The one tryptophan in this target is the place to start. It sits in a patch with a tyrosine, an isoleucine, an alanine, a serine, an arginine and an aspartate, so a binder side chain there meets a mostly greasy, partly aromatic surface with charge at its edge. Nearby lies a second acidic area, an aspartate and a glutamate close together. The target is an SH3 domain-containing protein from Enterobacterales, and the binder is a nanobody. All the structures here are computed, and "binding better" or "worse" is likewise a model's prediction, not a lab result.

Target sequence: MKALIILLLSFSPMISHAEDYCSSVSDKADTERAIIPSSDSGYKVSGKGRAYFYSAPDEKCAIKNLFIIPGDLVNASADYNNYTYIMYFTKDGKDVEGWVKSNQLTPTGTGIGPSDNN

Starting nanobody: QVQLQESGGGLVQAGGSLRLSCAASGNLRNVNMMGWYRQAPGKEREFVAGIDKYGLPRYADSVKGRFTISRDNAKNTVYLQMNSLKPEDTAVYYCAVRKSSVLDYNYEEYYWGQGTQVTVSS

Backbone model:
């Protein structure tokens, strides 16, 4: 089943500037993040309400209409600035990845092998 | 534009091992995954293994426990260690790089290598 979300882009300078800002935040995170070993990567969405994805670890970089909900299982690879980079696998076999606020995630005590000796 | 150079394919007996390498160059901005797909004759290309930009691996069920993906960020190179090979693993293996789009989560830009043949004899 295709879930098609059509973003109708009306060009404005503000949209272009937001993409530049979020790309710069993402570049900084790529350098300054703390790595989560794959053996410790198991997390679940906890708390109340939707956990929205961010294209970069910053409040201004929220991705509209892209979220996961409490109880969803994810795998995490990095922390930065109170955001956690995660991968969520849908039942269709697709993966969705991006930053989620760290306080909406709880470790499960599981992970993906091989261990951090890769 | 991203250029991908694969190496390491070949002919091997069942139960044997091979290690594939893929070096990436060009514009690597916004790459969120590097990995491997394969295509056997008469079949569609299928996912084998991938590793995200921070080192989190993912595997197709058919290769879990036998294949290991790893990444050397300094060299922009991804490796696929293939152990306990079976004739069913015979395919052309393609290195892939995926760039993200913040505008549409279903839109992803893929770049592909030329492929390297892996043949597993019984």
């Amino acid at each position: 089943m295709k879930a098609l979300i059509i973003l109708l882009l009306s060009f404005s300078p503000m949209i272009s500037h937001a993409e530049d800002y979020c790309s710069s935040v993402s570049d900084k995170a790529d350098t300054e993040r703390a790595i989560i070993p794959s053996s410790d990567s198991g997390y679940k969405v906890s708390g109340k309400g939707r956990a929205y994805f961010y294209s970069a670890p910053d409040e201004k970089c929220a991705i509209k209409n892209l979220f996961i909900i409490p109880g969803d299982l994810v795998n995490a690879s990095a922390d930065y600035n109170n955001y956690t980079y995660i991968m969520y696998f849908t039942k269709d076999g697709k993966d969705v990845e991006g930053w989620v606020k760290s306080n909406q995630l709880t470790p499960t005590g599981t992970g993906i092998g091989p261990s951090d000796n890769n | 534009q991203v250029q991908l150079q694969e190496s390491g394919g070949g002919l091997v007996q069942a139960g044997g091992s091979l290690r594939l390498s893929c070096a990436a160059s060009g514009n690597l901005r916004n790459v969120n995954m590097m990995g491997w797909y394969r295509q056997a004759p008469g079949k569609e290309r299928e996912f084998v293994a991938g590793i995200d930009k921070y080192g989190l691996p993912r595997y197709a069920d058919s290769v879990k426990g036998r294949f290991t993906i790893s990444r050397d960020n300094a060299k922009n190179t991804v490796y696929l260690q293939m152990n306990s090979l079976k004739p069913e693993d015979t395919a052309v293996y393609y290195c892939a790089v995926r760039k993200s789009s913040v505008l549409d989560y279903n839109y992803e830009e893929y770049y592909w290598g030329q492929g390297t043949q892996v043949t597993v004899s019984s």

Numbering simply counts along each chain. In the starting model, the binder's second loop (CDR2) did much of the work. Its Tyr54 covered the patch around target Trp99, and its Lys53 paired with target Asp30. From the third loop (CDR3), binder Arg98 faced target Asp95 and Glu97, while Arg29 in the first loop (CDR1) paired with target Asp27.

The first variant combined three CDR2 changes: Lys53Gly, Tyr54Phe and Leu56Phe. Lys53 had made a salt bridge with target Asp30 and touched Tyr85. Tyr54 hydrogen-bonded to Asp30 and covered Arg33, Ile35, Ser77, Ala78, Tyr85 and Trp99, while Leu56 lay against Ser38, Asn75 and Ile112. This variant was predicted to bind much worse, so the start was kept. The model could not place it reliably, so there are no new contacts to read. Losing the lysine's charge opposite Asp30 may have hurt, but the three changes can't be separated.

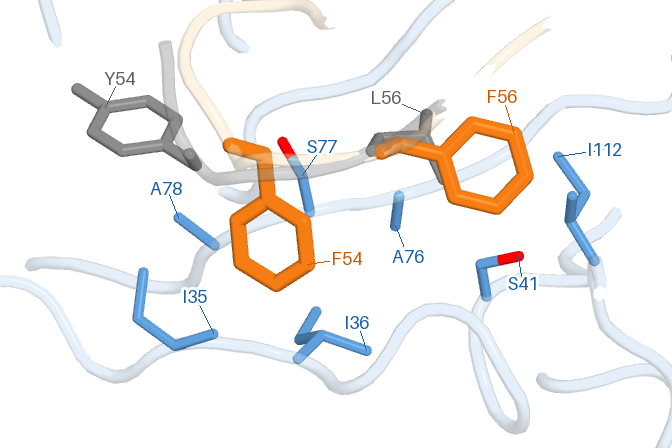
Tyr54Phe and Leu56Phe laid onto the earlier design's pose, near target Ile35, Ser77, Ala78 and Ile112, with old side chains gray, new ones orange and target residues blue. These views use one predicted model apiece and draw its polar contacts as dashes; a bond that most other predictions lack is treated as absent in the text.

Next, also from the starting design, came Tyr54Phe, Leu56Thr and Tyr59Lys. Tyr54 and Leu56 had the roles just described, and Tyr59 had no steady contact. The prediction was worse binding, and the variant was dropped. Phe54 still covered the whole patch, without the hydrogen bond to Asp30. Lys59 gained a salt bridge with target Asp116, but Thr56 only grazed its neighbors. A smaller, more polar side chain at 56 is a plausible weak point, though not an isolated one.

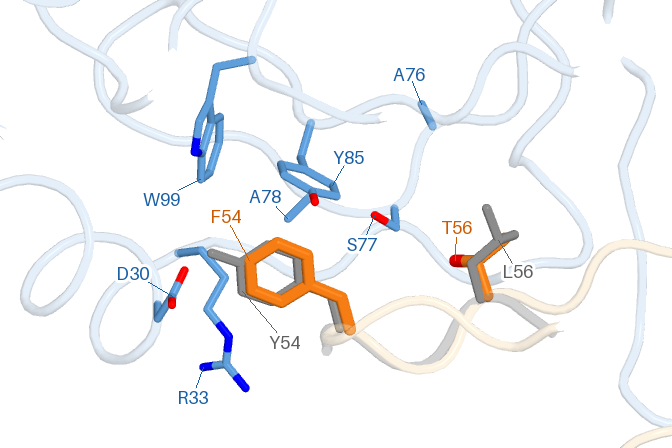
Tyr54Phe and Leu56Thr, with target Asp30, Ser77, Tyr85 and Trp99 among the residues drawn.

Another variant of the start paired Lys53Trp with Arg58Met. Lys53 held the salt bridge to target Asp30, and Arg58 lay against target Phe89. It was predicted to bind much worse and was not carried forward. No trustworthy pose came out, so the contacts can't explain the drop. Both changes removed a positive charge from a binder facing several acidic residues, which is a reasonable suspect.

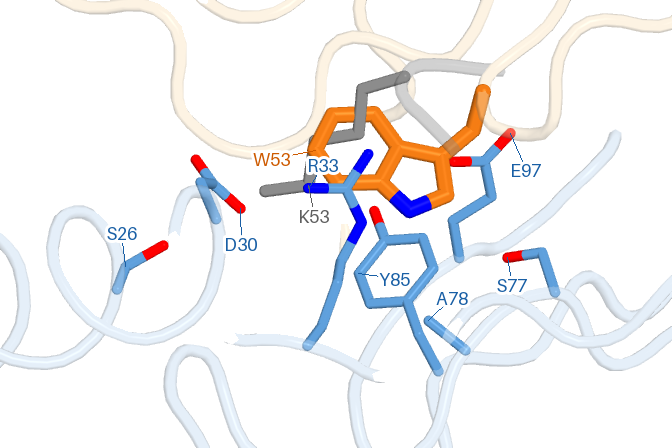
Lys53Trp, drawn with target Asp30, Arg33, Tyr85 and Glu97 among its surroundings.

Then Asp52Asn and Leu56Phe were tried together on the start. Asp52 hydrogen-bonded to target Ser77 but sat close to Glu97, another negative charge. Leu56 touched Ser38, Asn75 and Ile112. The pair was predicted to bind better and became the best design so far. Asn52 kept the bond to Ser77 and also touched Met87, while Phe56 added Ser41 and Met87 to the old leucine contacts. Less charge repulsion and a larger hydrophobic side chain both fit the gain, and the credit has to be shared.

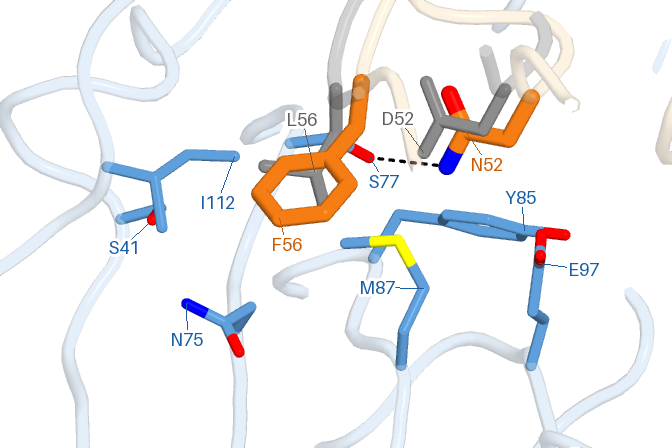
Asp52Asn and Leu56Phe, with target Asn75, Ser77, Met87, Glu97 and Ile112 among the residues drawn.

On that design, a variant carried Arg58Tyr, Arg98Asn and Asn106Met. Arg58 now touched target Phe89 and made a salt bridge with Asp95, Arg98 bridged Asp95 and Glu97, and Asn106 just brushed Leu66. Predicted binding got worse, so the best design so far stayed put. Tyr58 lay against Met87 and Phe89, and Met106 made fuller contact with Leu66, but Asn98 had no steady contact. The likely cost was the loss of two positive charges beside the acidic pair.

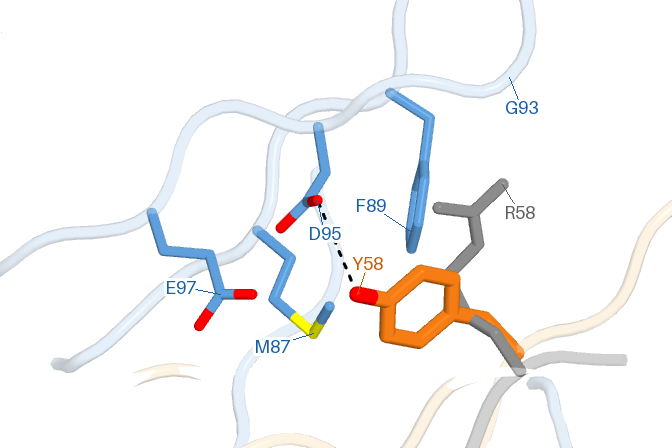
Arg58Tyr, with target Met87, Phe89, Asp95 and Glu97 among the residues drawn.

The same parent then received Tyr54Phe, Val102Met and Tyr107Pro. Tyr54 still covered the tryptophan patch and bonded to Asp30, Val102 skimmed target Ser55, and Tyr107 touched nothing steadily. This one was predicted to bind better, and all three changes were carried forward. Phe54 kept every patch contact but gave up the hydrogen bond. Met102 reached Glu19, Cys22, Ser23 and Ser55, and Pro107 had no steady contact. The longer methionine is a plausible contributor, but nothing isolates it.

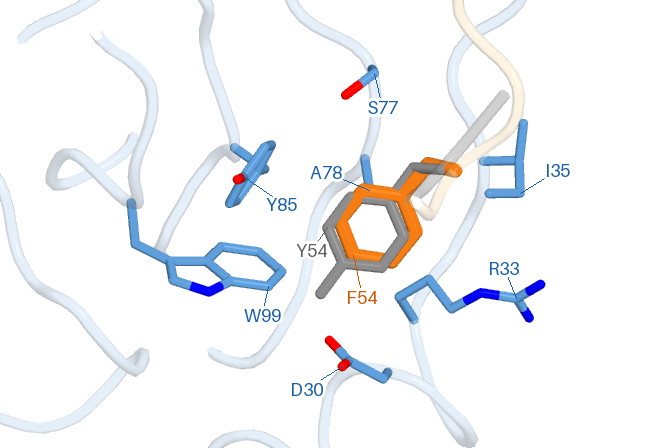
Tyr54Phe over the target patch of Asp30, Arg33, Ile35, Ser77, Ala78, Tyr85 and Trp99.

Pro57Leu, Ser100Thr and Leu103Lys followed on the new parent. Pro57 grazed target Ile112, Ser100 had no steady contact, and Leu103 lay against Glu19 while its backbone bonded to the backbone of Lys64. The variant was predicted to bind better and replaced its parent. Leu57 now touched Asn117, Thr100 touched Ser55, and Lys103 stayed against Glu19. A positive side chain beside a glutamate makes sense on charge, although no salt bridge was modeled there.

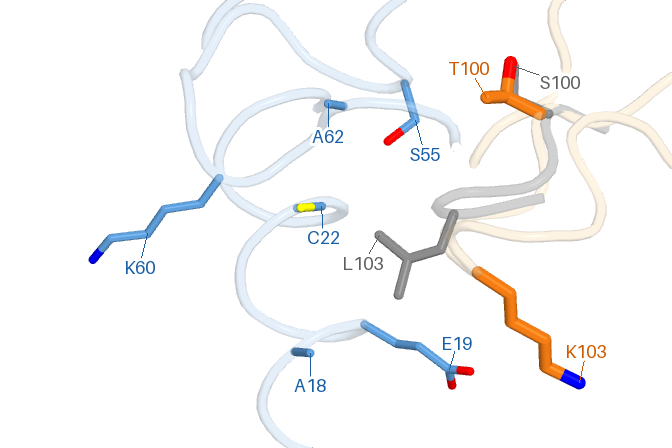
Ser100Thr and Leu103Lys, with target Glu19, Cys22 and Ser55 among the residues drawn.

From there, one variant made Leu57Phe, Thr100Ile and Asp104Leu. Leu57 touched target Asn117, Thr100 touched Ser55, and Asp104 shared a backbone-to-backbone hydrogen bond with Lys64. It was predicted to bind worse, so the parent stayed. Phe57 merely skimmed Asp116, Ile100 held on to Ser55, and Leu104 only brushed Lys64. The extra hydrophobic bulk apparently did not make up for the contacts lost at 57 and 104.

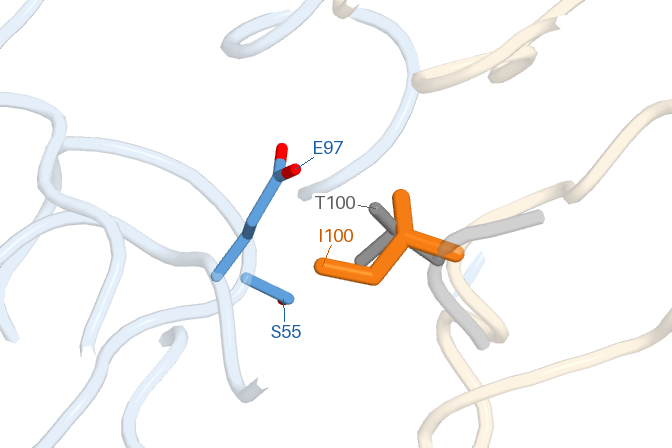
Thr100Ile, shown with target Ser55 and Glu97.

Phe54Trp, Asp104Asn and Glu108Asp went onto the same parent. Phe54 covered the full patch, Asp104 held its backbone bond to target Lys64, and Glu108 grazed Asp95, Val96 and Glu97. Predicted binding fell sharply, and the variant was set aside. Trp54 still met Arg33, Ala78, Tyr85 and Trp99 but lost Asp30, Ile35 and Ser77. Asn104 touched Lys64 without the backbone bond, and Asp108 had no steady contact. The larger tryptophan may simply fit this patch less well.

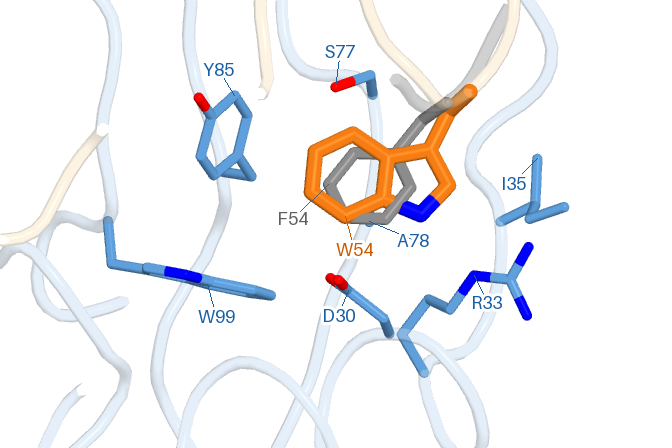
Phe54Trp against target Asp30, Arg33, Ile35, Ser77, Ala78, Tyr85 and Trp99.

Position 54 changed again in a variant with Asn32Gly, Phe54Tyr and Arg98Ser. Asn32 brushed target Tyr85 and Glu97, Phe54 covered its patch, and Arg98 bridged Asp95 and Glu97. The model predicted much worse binding, so the parent was retained. Tyr54 regained the hydrogen bond to Asp30 and kept most of the patch, but Ser98 only grazed the acidic pair. The whole pose also shifted, and Asn30 lost its bond to target Ser23. Losing the charge of Arg98 is the simplest partial explanation.

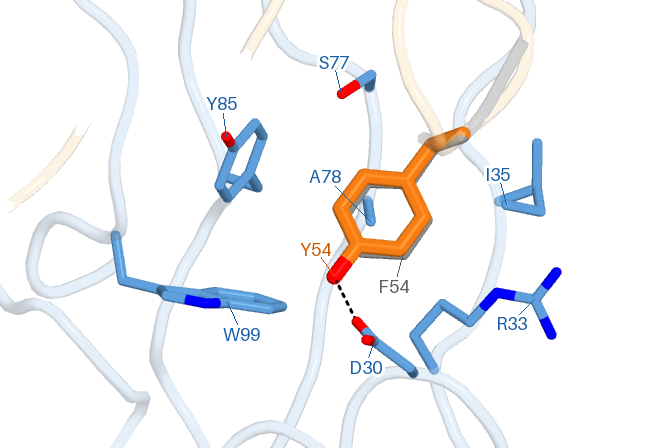
Phe54Tyr at the target patch that includes Asp30, Tyr85 and Trp99.

Phe54Val came with Ser101Leu. Phe54 had its usual broad contact, and Ser101 just skimmed target Ser55. The pair was predicted to bind much worse and was not kept. With no dependable placement, the contacts say nothing about why. Valine is smaller than phenylalanine and not aromatic, so poorer coverage of the patch is a fair guess.

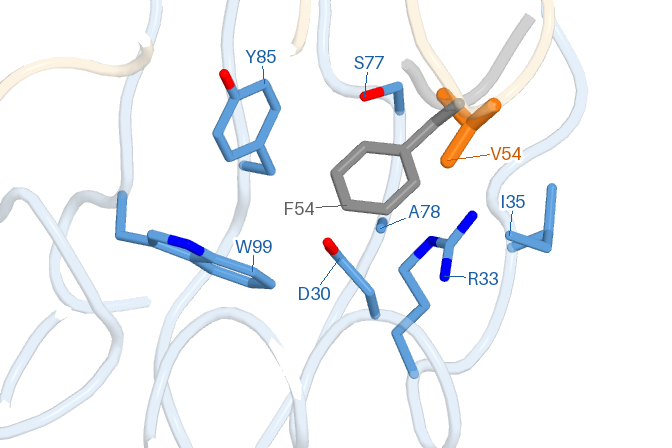
Phe54Val, with target Asp30, Ile35, Tyr85 and Trp99 among the residues drawn.

Asn30Lys, Phe56His and Asp104Val were next. Asn30 hydrogen-bonded to target Ser23, Phe56 lay against Asn75, Met87, Phe89 and Ile112, and Asp104 had its backbone bond to Lys64. The result was a prediction of much worse binding, leaving the parent in place. Lys30 kept Ser23 and added a salt bridge with Asp27. His56 bonded to the backbone of Ile36 and touched Ser38 and Ser77, but lost the hydrophobic neighbors. Val104 touched nothing steadily, and the pose shifted. A more polar ring at 56 is one likely problem among several.

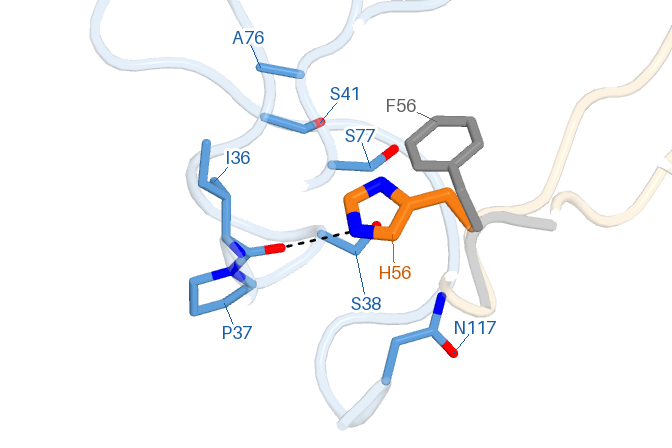
Phe56His, with target Ile36, Ser38 and Ser77 among the residues drawn.

The same parent was given Asn32Asp, Phe56Gly and Arg58Ile. Asn32 grazed target Tyr85 and Glu97, Phe56 filled its hydrophobic spot, and Arg58 touched Phe89 and bridged Asp95. Much worse binding was predicted, and nothing was carried over. Asp32 put a negative charge near Glu97, Gly56 barely met the target, and Ile58 touched Met87 and Phe89 but had no charge for Asp95. The pose moved too. Each change has a plausible cost, and they can't be ranked.

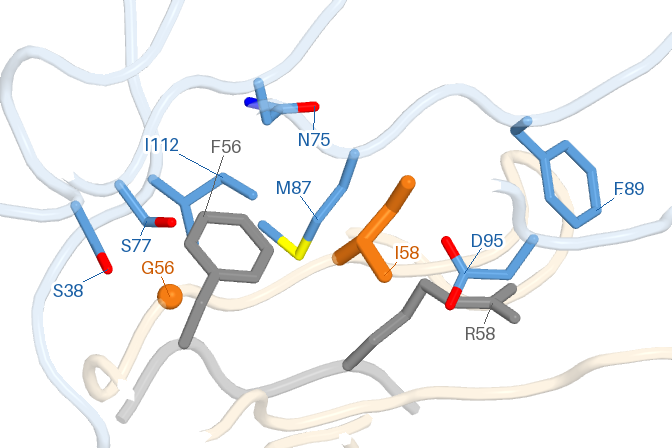
Phe56Gly and Arg58Ile, with target Met87, Phe89, Asp95 and Ile112 among the residues drawn.

A variant with Arg29Tyr, Asn32Leu and Phe56Leu came after that. Arg29 touched target Ser23 and bridged Asp27, Asn32 skimmed Tyr85 and Glu97, and Phe56 held its hydrophobic contacts. It was predicted to bind worse, so the parent remained the best design so far. Tyr29 hydrogen-bonded to Asp27, Leu32 lay against Glu97, and Leu56 touched Ser38, Asn75 and Ser77. The pose shifted, and Asn30 lost Ser23. Swapping a salt bridge for a neutral contact, and phenylalanine for a smaller side chain, may both have contributed.

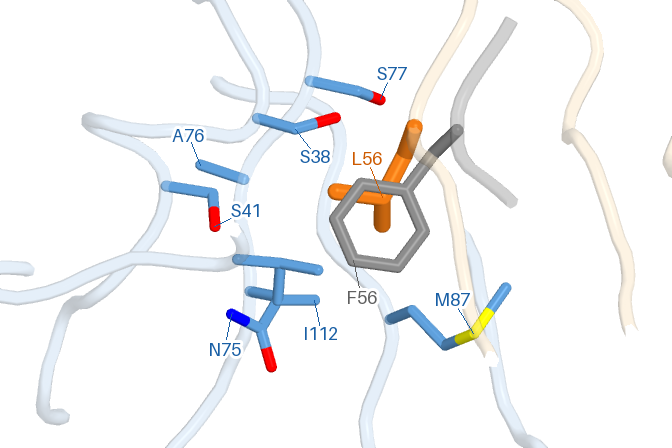
Phe56Leu, with target Ser38, Asn75, Ser77, Met87 and Ile112 among the residues drawn.

Asn52Gly, Lys53Ala and Met102Pro were combined next. Asn52 bonded to target Ser77, Lys53 touched Tyr85 and bridged Asp30, and Met102 reached Glu19, Cys22, Ser23 and Ser55. Predicted binding was much worse, and the variant was rejected. No reliable pose was available. The new side chains can't offer the same hydrogen bond, charge or reach, but which loss mattered most is unknown.

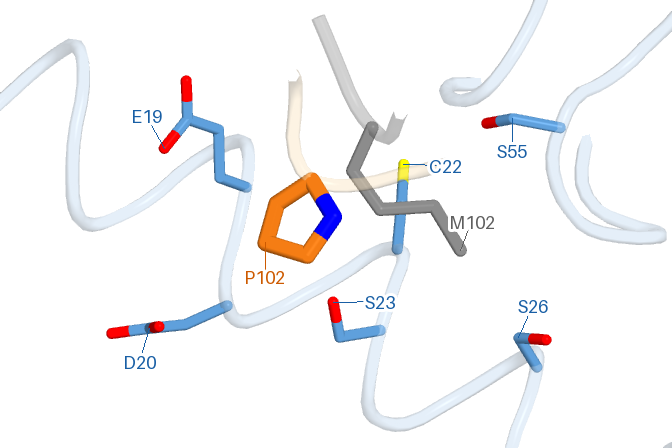
Met102Pro laid onto the earlier design's pose, near target Glu19, Cys22, Ser23 and Ser55.

Asn30Arg and Ser101Glu were then tested on the same parent. Asn30 bonded to target Ser23, and Ser101 grazed Ser55. This variant was predicted to bind much worse and was discarded. Arg30 only skimmed Ser23, Ser26 and Asp27, and Glu101 found no steady contact. Arg29 and Met102 both lost Ser23, and Thr100 lost Ser55. Those losses fit a poorer interface, but don't fully explain so large a drop.

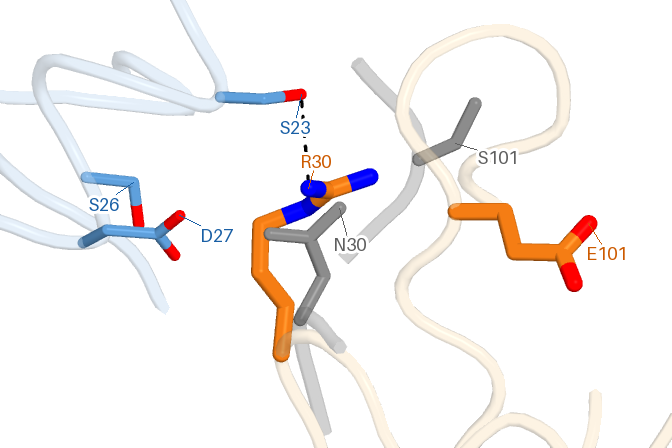
Asn30Arg and Ser101Glu, shown with target Ser23, Ser26 and Asp27.

The overall best was therefore the design carrying Asp52Asn, Tyr54Phe, Leu56Phe, Pro57Leu, Ser100Thr, Val102Met, Leu103Lys and Tyr107Pro. It was predicted to bind far better than the start.

Final nanobody: QVQLQESGGGLVQAGGSLRLSCAASGNLRNVNMMGWYRQAPGKEREFVAGINKFGFLRYADSVKGRFTISRDNAKNTVYLQMNSLKPEDTAVYYCAVRKTSMKDYNPEEYYWGQGTQVTVSS

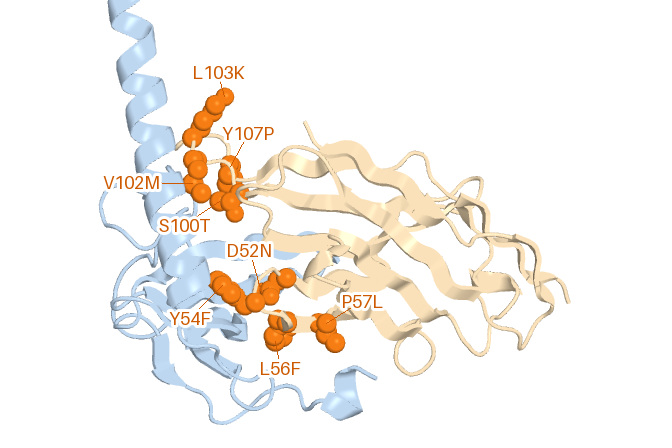
The whole final complex, with the target pale blue, the binder pale orange and the side chains that differ from the start as orange spheres.

So what does this target want from a binder? The predictions favor phenylalanine at 54, over the patch around target Trp99. Tryptophan, tyrosine and valine there all came in variants that did worse, though always with other changes. They also favor phenylalanine at 56, near Met87, Phe89 and Ile112; threonine, histidine, glycine and leucine each appeared in weaker variants. Phenylalanine at both positions was not enough by itself, as the first variant showed when Lys53 was lost.

Around those two, charge matters. The predictions favor keeping lysine at 53 for target Asp30, and arginines at 29, 58 and 98 for Asp27, Asp95 and Glu97. Every variant that replaced one of them was predicted to bind worse, but none tested one alone. Asparagine suits 52, where it bonds to Ser77 without a negative charge near Glu97, and methionine at 102 offers broad contact around Glu19 and Ser55. At 30, asparagine looks safer than lysine or arginine, even though target Asp27 is close by.

What to avoid, on these predictions, is trading away those positive charges, adding negative charge near Glu97, or putting small or polar side chains at 56. An extra contact or salt bridge is no guarantee either: several variants gained one and were still predicted to bind worse.